The surface this binder covers is mostly β-strand, with aromatic and aliphatic side chains lying among polar ones and charged residues in the adjoining loops. It belongs to a lipocalin-like domain-containing protein from a Marinimicrobia bacterium.

Target sequence: MKLFTILFTLMMMSCTISNESVINGAWQYVSGNYKSDDSTTNITSDDVKSIKIYSNNHYSLITQFVSSDNFFAHSGLFNLDGESYTESFKIHKNTEKIGKSETFRYELNNNQLIISNDYMREVWEKIEE

Starting minibinder, 67 residues: DEDIEEILERIAKALIQRFGGGFDPDFILLILNKLLKRYSDDDPSDPERRKKLKATLERVAQEVKSL

Folding the sequences together gives this model.
């Protein structure tokens, strides 16, 4: 009886942790697989350094190409709805994208974020601190 | 022995169509450079083919940057 009461109390004190809470923070690009009809290409952190930061309903992305002086950036709003992940562009290197959005499937746990569609799969790793 | 120039152009167009504003043109070029390196490393006995592949990549790179 005491053990059951303690276990029940611990369960009631434990708040559910939402995906919106888990995604908050900084993530680094680990790898990506990118498909065409004729080929598949793997890109890794040896090729690009990329950080994506989520805070509340906002995100920011910056990517540096390891072998050049070039980089790529965009930011805006994000939304998680079921297994869908949507980015809505407010600031973008490619200005015709501003005001548009893109939706992907996602998988999320405390250490790994996977974003994908039919043609790509990207693995991101949580930066802990 | 496929026409690698046509393959590279098809891959570049597909990447542009599928990843559009999600990818920077330099990211698309990174993907194409990795593919070209695999093909050129696999056939060292044909320097004219290697020269054509490099010229093809440079032409495709200009098309990608103009988008």
């Amino acid at each position: 009886m005491k053990l059951f009461t303690i276990l029940f109390t611990l369960m009631m004190m434990s708040c559910t942790i939402s995906n919106e809470s888990v995604i908050n923070g900084a993530w680094q690009y680990v790898s990506g697989n990118y498909k065409s009809d004729d080929s598949t290409t793997n890109i890794t952190s040896d090729d690009v350094k990329s950080i994506k930061i989520y805070s509340n309903n906002h995100y920011s992305l910056i990517t540096q190409f390891v072998s050049s002086d070039n980089f790529f950036a965009h930011s805006g709003l994000f939304n998680l709805d079921g297994e869908s992940y949507t980015e809505s562009f407010k600031i973008h290197k490619n200005t015709e994208k501003i005001g548009k959005s893109e939706t992907f499937r996602y998988e999320l746990n405390n250490n790994q974020l996977i974003i994908s569609n039919d043609y790509m799969r990207e693995v991101w790793e949580k930066i802990e601190e | 022995d496929e026409d690698i120039e046509e393959i590279l152009e098809r891959i570049a167009k597909a990447l542009i169509q599928r990843f559009g504003g999600g990818f920077d043109p330099d990211f698309i070029l990174l993907i194409l450079n990795k593919l070209l390196k695999r093909y050129s490393d696999d056939d060292p006995s044909d320097p004219e083919r290697r020269k054509k592949l490099k010229a093809t990549l440079e032409r495709v790179a200009q098309e990608v940057k103009s988008l």

The binder meets the target with its first two helices and the loop between them. All structures and binding effects here are computed from models of the complex, with nothing measured. Each mutant is made from, and compared with, the best design so far, and substitutions always refer to the binder.

L35N, in helix 2, is predicted to be neutral. The leucine rests against target S39, whereas the asparagine hydrogen-bonds to target S39 and T41. On this polar patch, giving up a little packing for hydrogen bonds seems an even trade. The starting design stays.

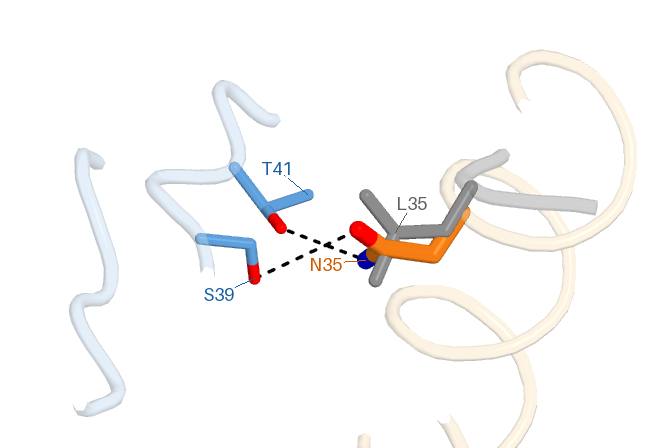
L35N beside target S39 and T41, with the old side chain gray, the new one orange and target residues blue. Each close-up shows one of several predicted models, with close polar atoms joined by dashes; only those that persist from model to model count as bonds in the text.

F23H, in the connecting loop, makes no real difference to predicted binding. The phenylalanine lies against target Y34, while the smaller, more polar histidine finds no lasting partner, and binder I11 also loses its contact with target D38. These contacts may contribute little at this stage. The substitution is not kept.

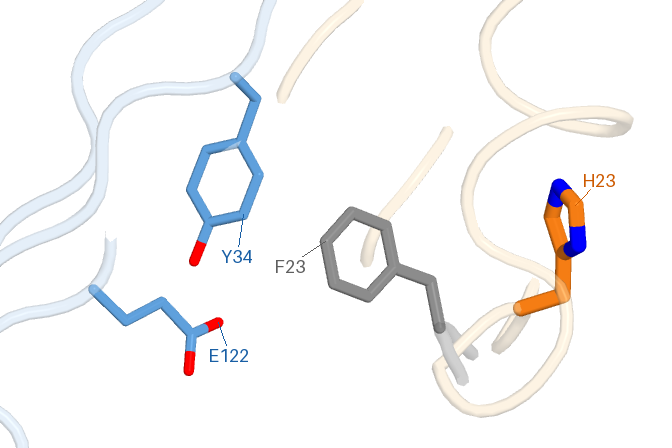
F23H with target Y34 and E122.

The mutant combining F19I, D24E, L30M and I31F is predicted to bind worse. Originally, binder F19 in helix 1 touches target Y34, Y119 and M120, and binder D24 in the loop forms a salt bridge with target K93. Binder L30 and I31, in helix 2, both lean on target I43. The mutant cannot be placed reliably on the target, so its contacts are unknown and no single substitution can be blamed.

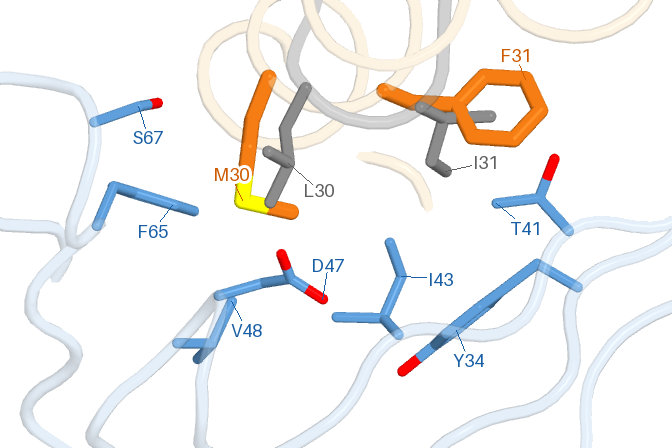
The L30M and I31F substitutions amid target residues including Y34, T41, I43 and F65.

Together, G20Y, G22I, D24W and L30V are predicted to be deleterious. The binder's loop glycines only graze the target near K97, while its D24 pairs with target K93 and its L30 meets target I43, D47 and F65. No dependable binding arrangement emerges for the mutant. Lost charge, reduced loop flexibility and a shorter side chain in helix 2 are all possible causes.

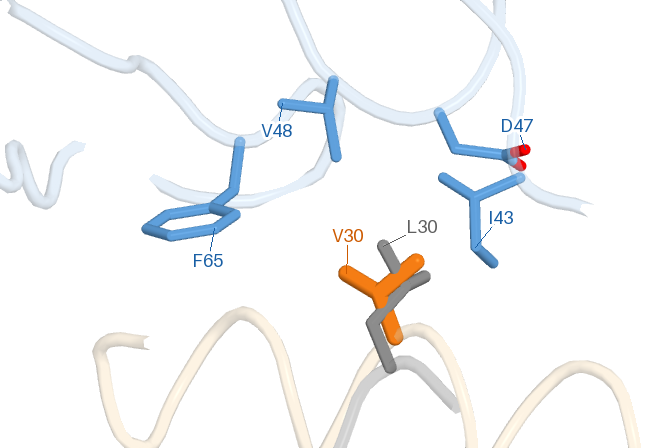
L30V with target I43, D47, V48 and F65.

With F19Y alone, predicted binding stays about the same. The added hydroxyl hydrogen-bonds to the backbone of target K35 and Y119. The ring still lies against target Y119 and M120 but leaves target Y34, so the gain and loss may cancel. Phenylalanine remains in place.

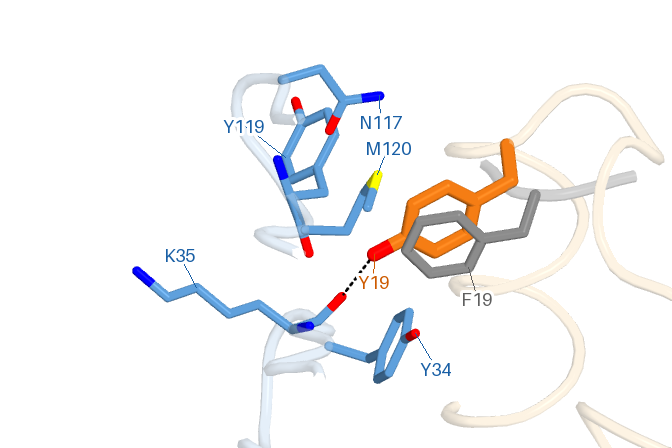
F19Y among target Y34, K35, N117, Y119 and M120.

I31A is predicted to bind worse. The isoleucine reaches from helix 2 to target Y34, T41 and I43, and with alanine there is no trustworthy model of the complex. A methyl group probably cannot fill that space, which suggests that nonpolar bulk here helps seat the helix.

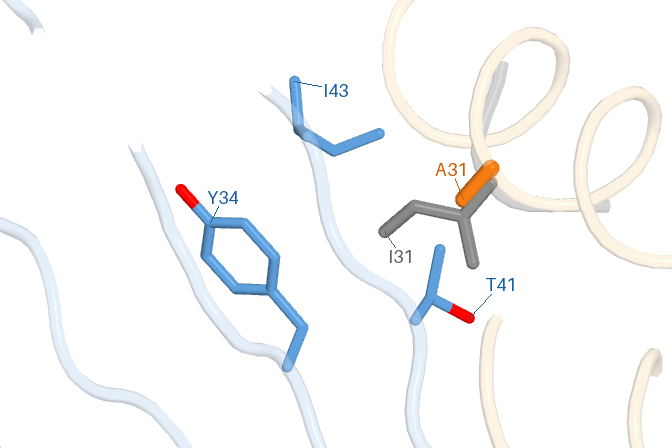
I31A facing target Y34, T41 and I43.

F23Y is predicted to be beneficial. The ring keeps its place against target Y34, and the new hydroxyl hydrogen-bonds to target E122. Elsewhere, binder L15 gains contact with target S36 while binder I11 loses target D38. Tyrosine apparently has the reach to satisfy the carboxylate while preserving aromatic packing, neither of which histidine manages. This becomes the best design so far.

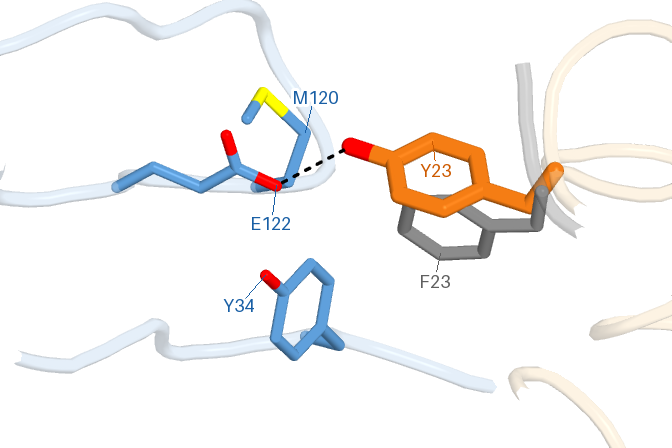
F23Y with target Y34, M120 and E122.

Adding D26E and L35M, both in helix 2, gives a mutant predicted to bind better. Glutamate retains the aspartate's contacts with target F65 and N70, including the hydrogen bond to N70, and also bonds to target S68. Leucine only skims the target in this background, whereas methionine settles along target K35, S36, S39, T40 and T41. Some contacts disappear: binder L15 with target S36, binder I31 with target T41, and binder R38 with the backbone of target T40. Longer reach plausibly helps at both positions, but their contributions cannot be separated. Both are carried forward.

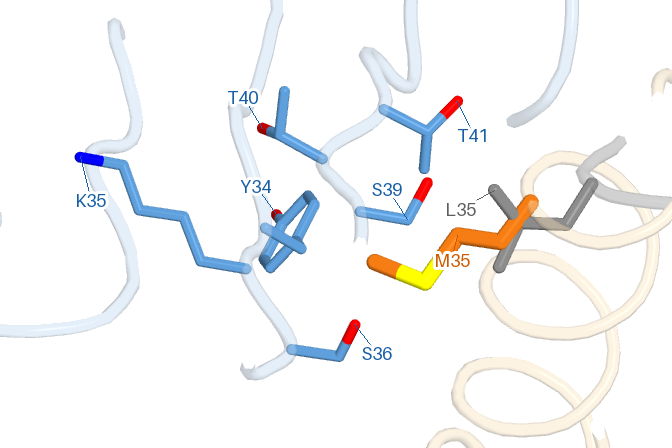
L35M alongside target Y34, K35, S36, S39, T40 and T41.

On this new background, F19Y is predicted to be deleterious. The tyrosine again hydrogen-bonds to the backbone of target K35 and Y119, and this time it preserves the packing against target Y34, Y119 and M120. The contacts therefore do not explain the decline. Note that a substitution predicted to be neutral in one design need not stay so in another.

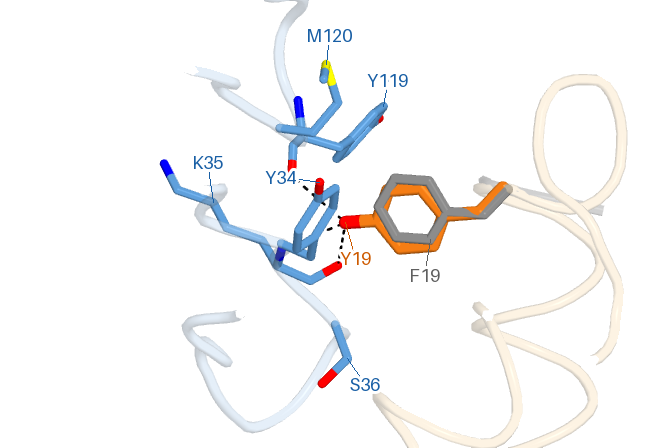
F19Y with target Y34, K35, S36, Y119 and M120.

R10Q, in helix 1, is predicted to bind much worse. Arginine forms a salt bridge with target D38, and the uncharged glutamine holds on to nothing. Contacts shift farther away too: binder G21 loses its backbone hydrogen bond to target K97 and binder A14 leaves target S36, although others appear, such as binder I31 with target T41. The charge pair may help position the whole binder, and arginine stays.

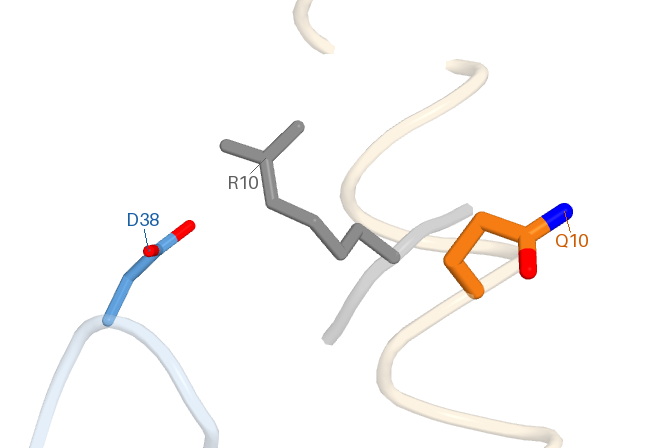
R10Q and target D38.

Predicted binding is worse with F27Y. The phenylalanine projects from helix 2 into a hydrophobic patch made of target Y34, I43, V48 and F65. Tyrosine gains hydrogen bonds to target Y29 and Y34 but loses contact with target I43. Those bonds probably fail to repay the cost of burying a hydroxyl and disturbing the fit.

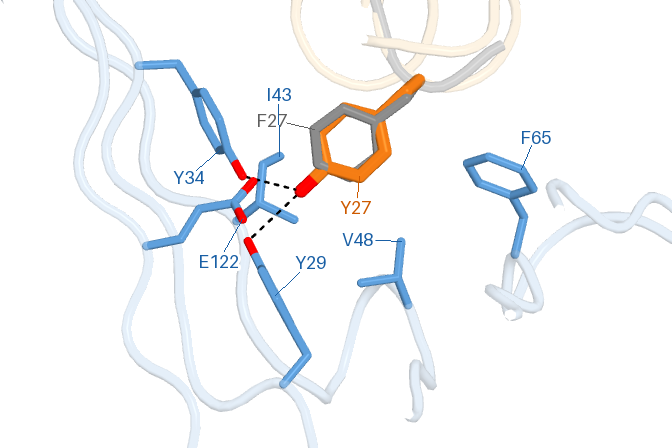
F27Y surrounded by target Y29, Y34, I43, V48, F65 and E122.

G22Y, in the loop, is predicted to bind better. Glycine hardly reaches target K97 and E102, whereas tyrosine nestles against target H74, E87, F89, E102 and F104 and hydrogen-bonds to E87. Binder R18 also gains a bond to the backbone of target S36. The ring seems to occupy a previously unused site whose mix of aromatic and acidic groups suits tyrosine. This is now the best design so far.

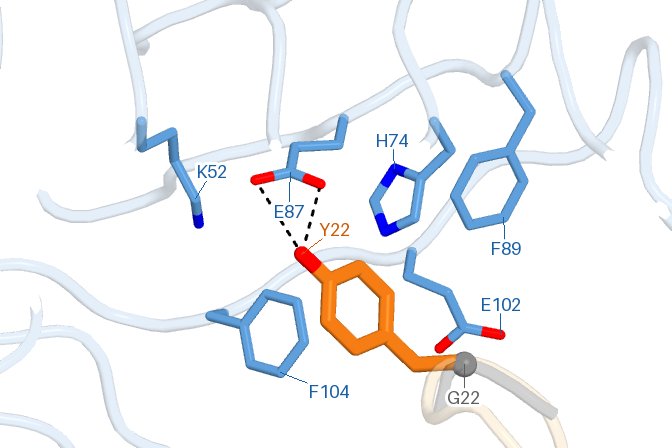
G22Y with target K52, H74, E87, F89, E102 and F104.

R18Y, in helix 1, is predicted to be neutral. Arginine makes a salt bridge with target D37 and hydrogen-bonds to the backbone of target K35 and S36. Tyrosine replaces these with a hydrogen bond to D37, and both side chains lie against target S36 and Y119. Either seems an adequate way to cover this spot, so the design is left as it is.

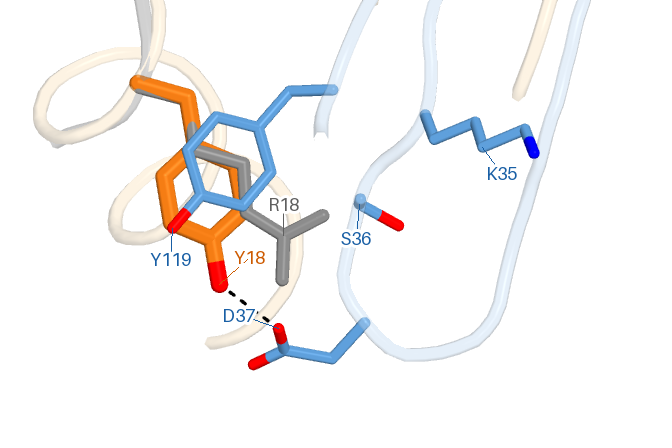
R18Y next to target K35, S36, D37 and Y119.

The pair Y23W and F27I is predicted to be strongly deleterious. Beforehand, binder Y23 bonds to target E122 and binder F27 covers the hydrophobic patch, with both rings touching target Y34. Afterward, the binder's placement is too uncertain to interpret. Tryptophan lacks the hydroxyl and isoleucine lacks the broad ring, so either or both could be responsible.

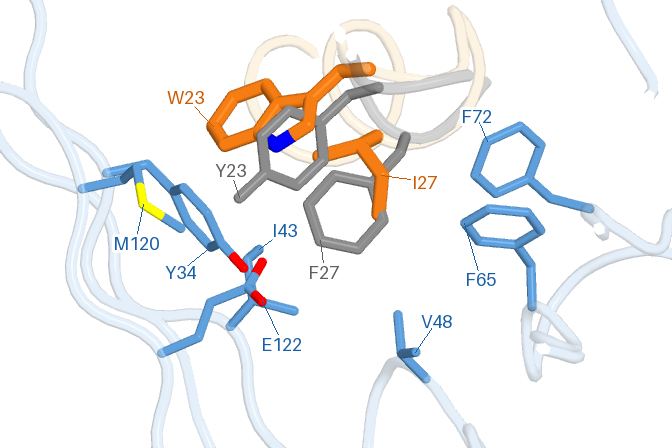
Y23W and F27I with target residues including Y34, I43, V48, F65 and E122.

The R10L mutant is predicted to bind worse. The salt bridge to target D38 goes, leucine makes no consistent contact, and binder A14 and R18 lose their hold on target S36. New contacts elsewhere, including a hydrogen bond from binder Y22 to target K52, do not appear to compensate. Since both a polar and a nonpolar replacement fall short, the positive charge is probably what matters.

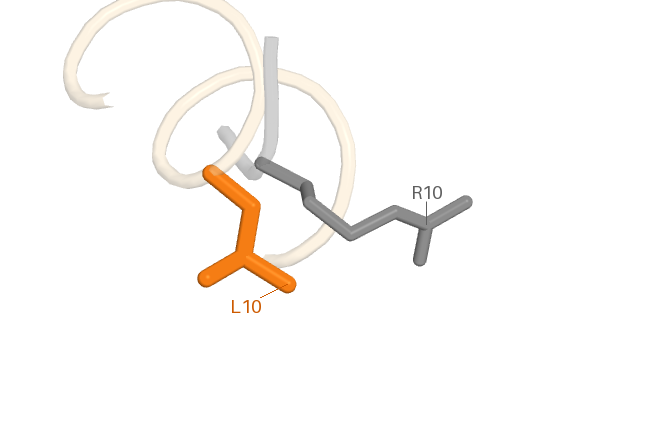
R10L with the old binder laid onto the new pose and no target residue near enough to draw.

Combining I7F, R18Y, R38N and D43N is predicted to be beneficial. Binder positions 7, 38 and 43 have no regular target contacts beforehand. Now F7 in helix 1 just brushes target S39, N38 in helix 2 brushes target T40 and T41, and N43, in a binder loop, still has no partner. Binder Y18 again exchanges the salt bridge with target D37 for a hydrogen bond. Meanwhile, binder R10 pairs with target D37 as well as D38, and binder L15 takes over from A14 against target S36.

R18Y alone is predicted to be neutral, so the gain presumably needs at least one of the other substitutions, perhaps through an indirect effect on helix 1. All four are kept.

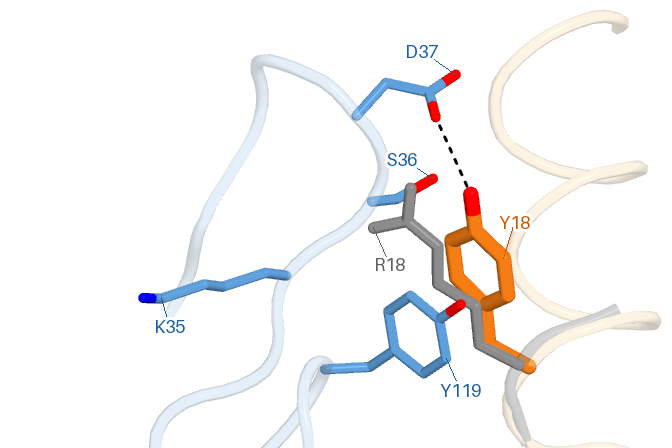
The R18Y substitution with target K35, S36, D37 and Y119.

With L15R, Y18E, G21A and E26R, the design is predicted to bind far worse. The replaced binder residues all touch the target: L15 rests on target S36, Y18 bonds to target D37, the G21 backbone bonds to target K97, and E26 bonds to target S68 and N70. The mutant yields no credible complex. Glutamate near target D37 could be repelled, and alanine could strain the loop, but neither effect is isolated.

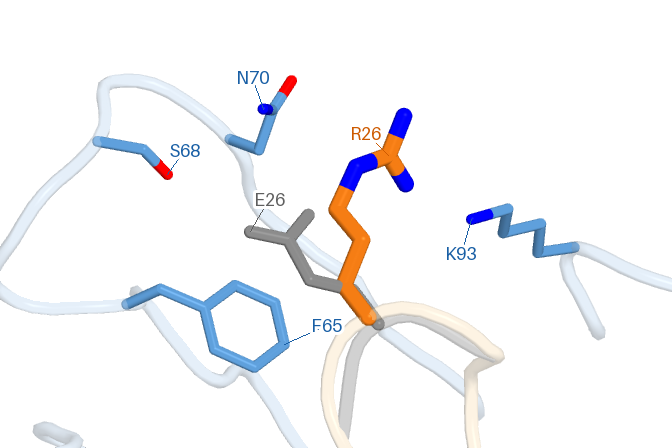
E26R near target F65, S68, N70 and K93.

F7M, F19S, D24L and F27Y together are predicted to be highly deleterious. Binder F7 makes only a glancing contact, but F19 and F27 supply aromatic packing around target Y34, and D24 supplies the salt bridge to target K93. The modelling does not settle on a bound position for this mutant. F27Y is already unfavorable alone in an earlier design, and removing a ring and a charge may add to that. None is kept.

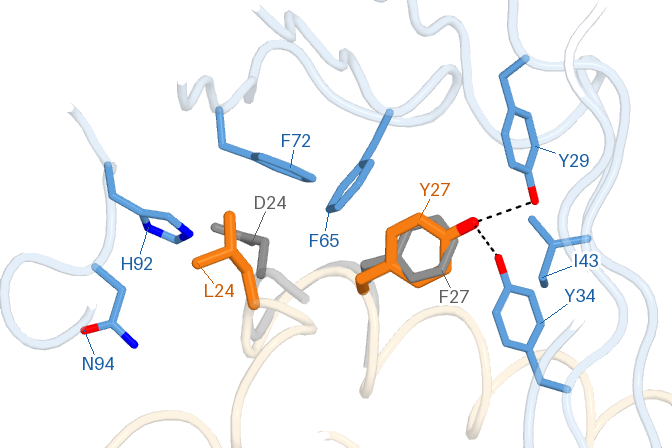
F27Y and D24L with target residues including Y29, Y34, F65, F72 and N94.

The best design overall carries I7F, R18Y, G22Y, F23Y, D26E, L35M, R38N and D43N. It is predicted to bind far better than the starting design, and its interface is modelled with confidence.

Its sequence: DEDIEEFLERIAKALIQYFGGYYDPEFILLILNKMLKNYSDDNPSDPERRKKLKATLERVAQEVKSL

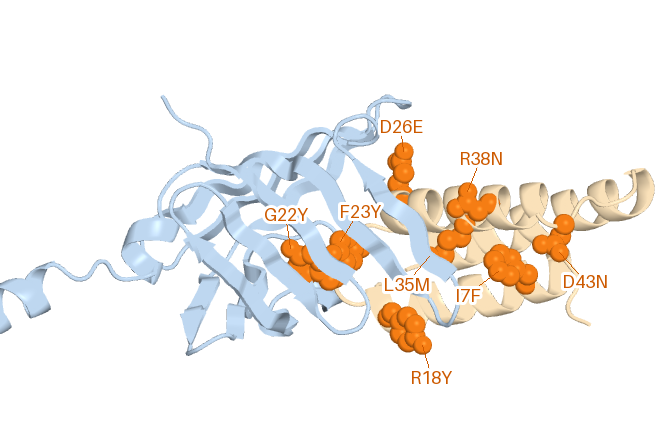
The whole final complex, with the target pale blue, the binder pale orange and side chains that differ from the start as orange spheres.

For this target, the predictions favor a hydrophobic center around target Y34, with phenylalanine at binder positions 19 and 27 and a bulky aliphatic residue such as isoleucine at 31. In the binder's loop they favor tyrosines at 22 and 23, whose rings pack while their hydroxyls reach target E87 and E122, respectively. They also favor arginine at binder position 10, facing the acidic target loop at D37 and D38.

The support is less direct for binder E26 near target S68 and N70 and binder M35 along the target strands, which are favored as a pair. Binder D24, opposite target K93, is only ever replaced in combinations, so its value is inferred. Binder position 18 accepts arginine or tyrosine.

The predictions argue against removing the charge at binder position 10, shrinking 31 to alanine, or adding a hydroxyl at 19 or 27, where extra hydrogen bonds bring no predicted gain in binding and can come with a loss.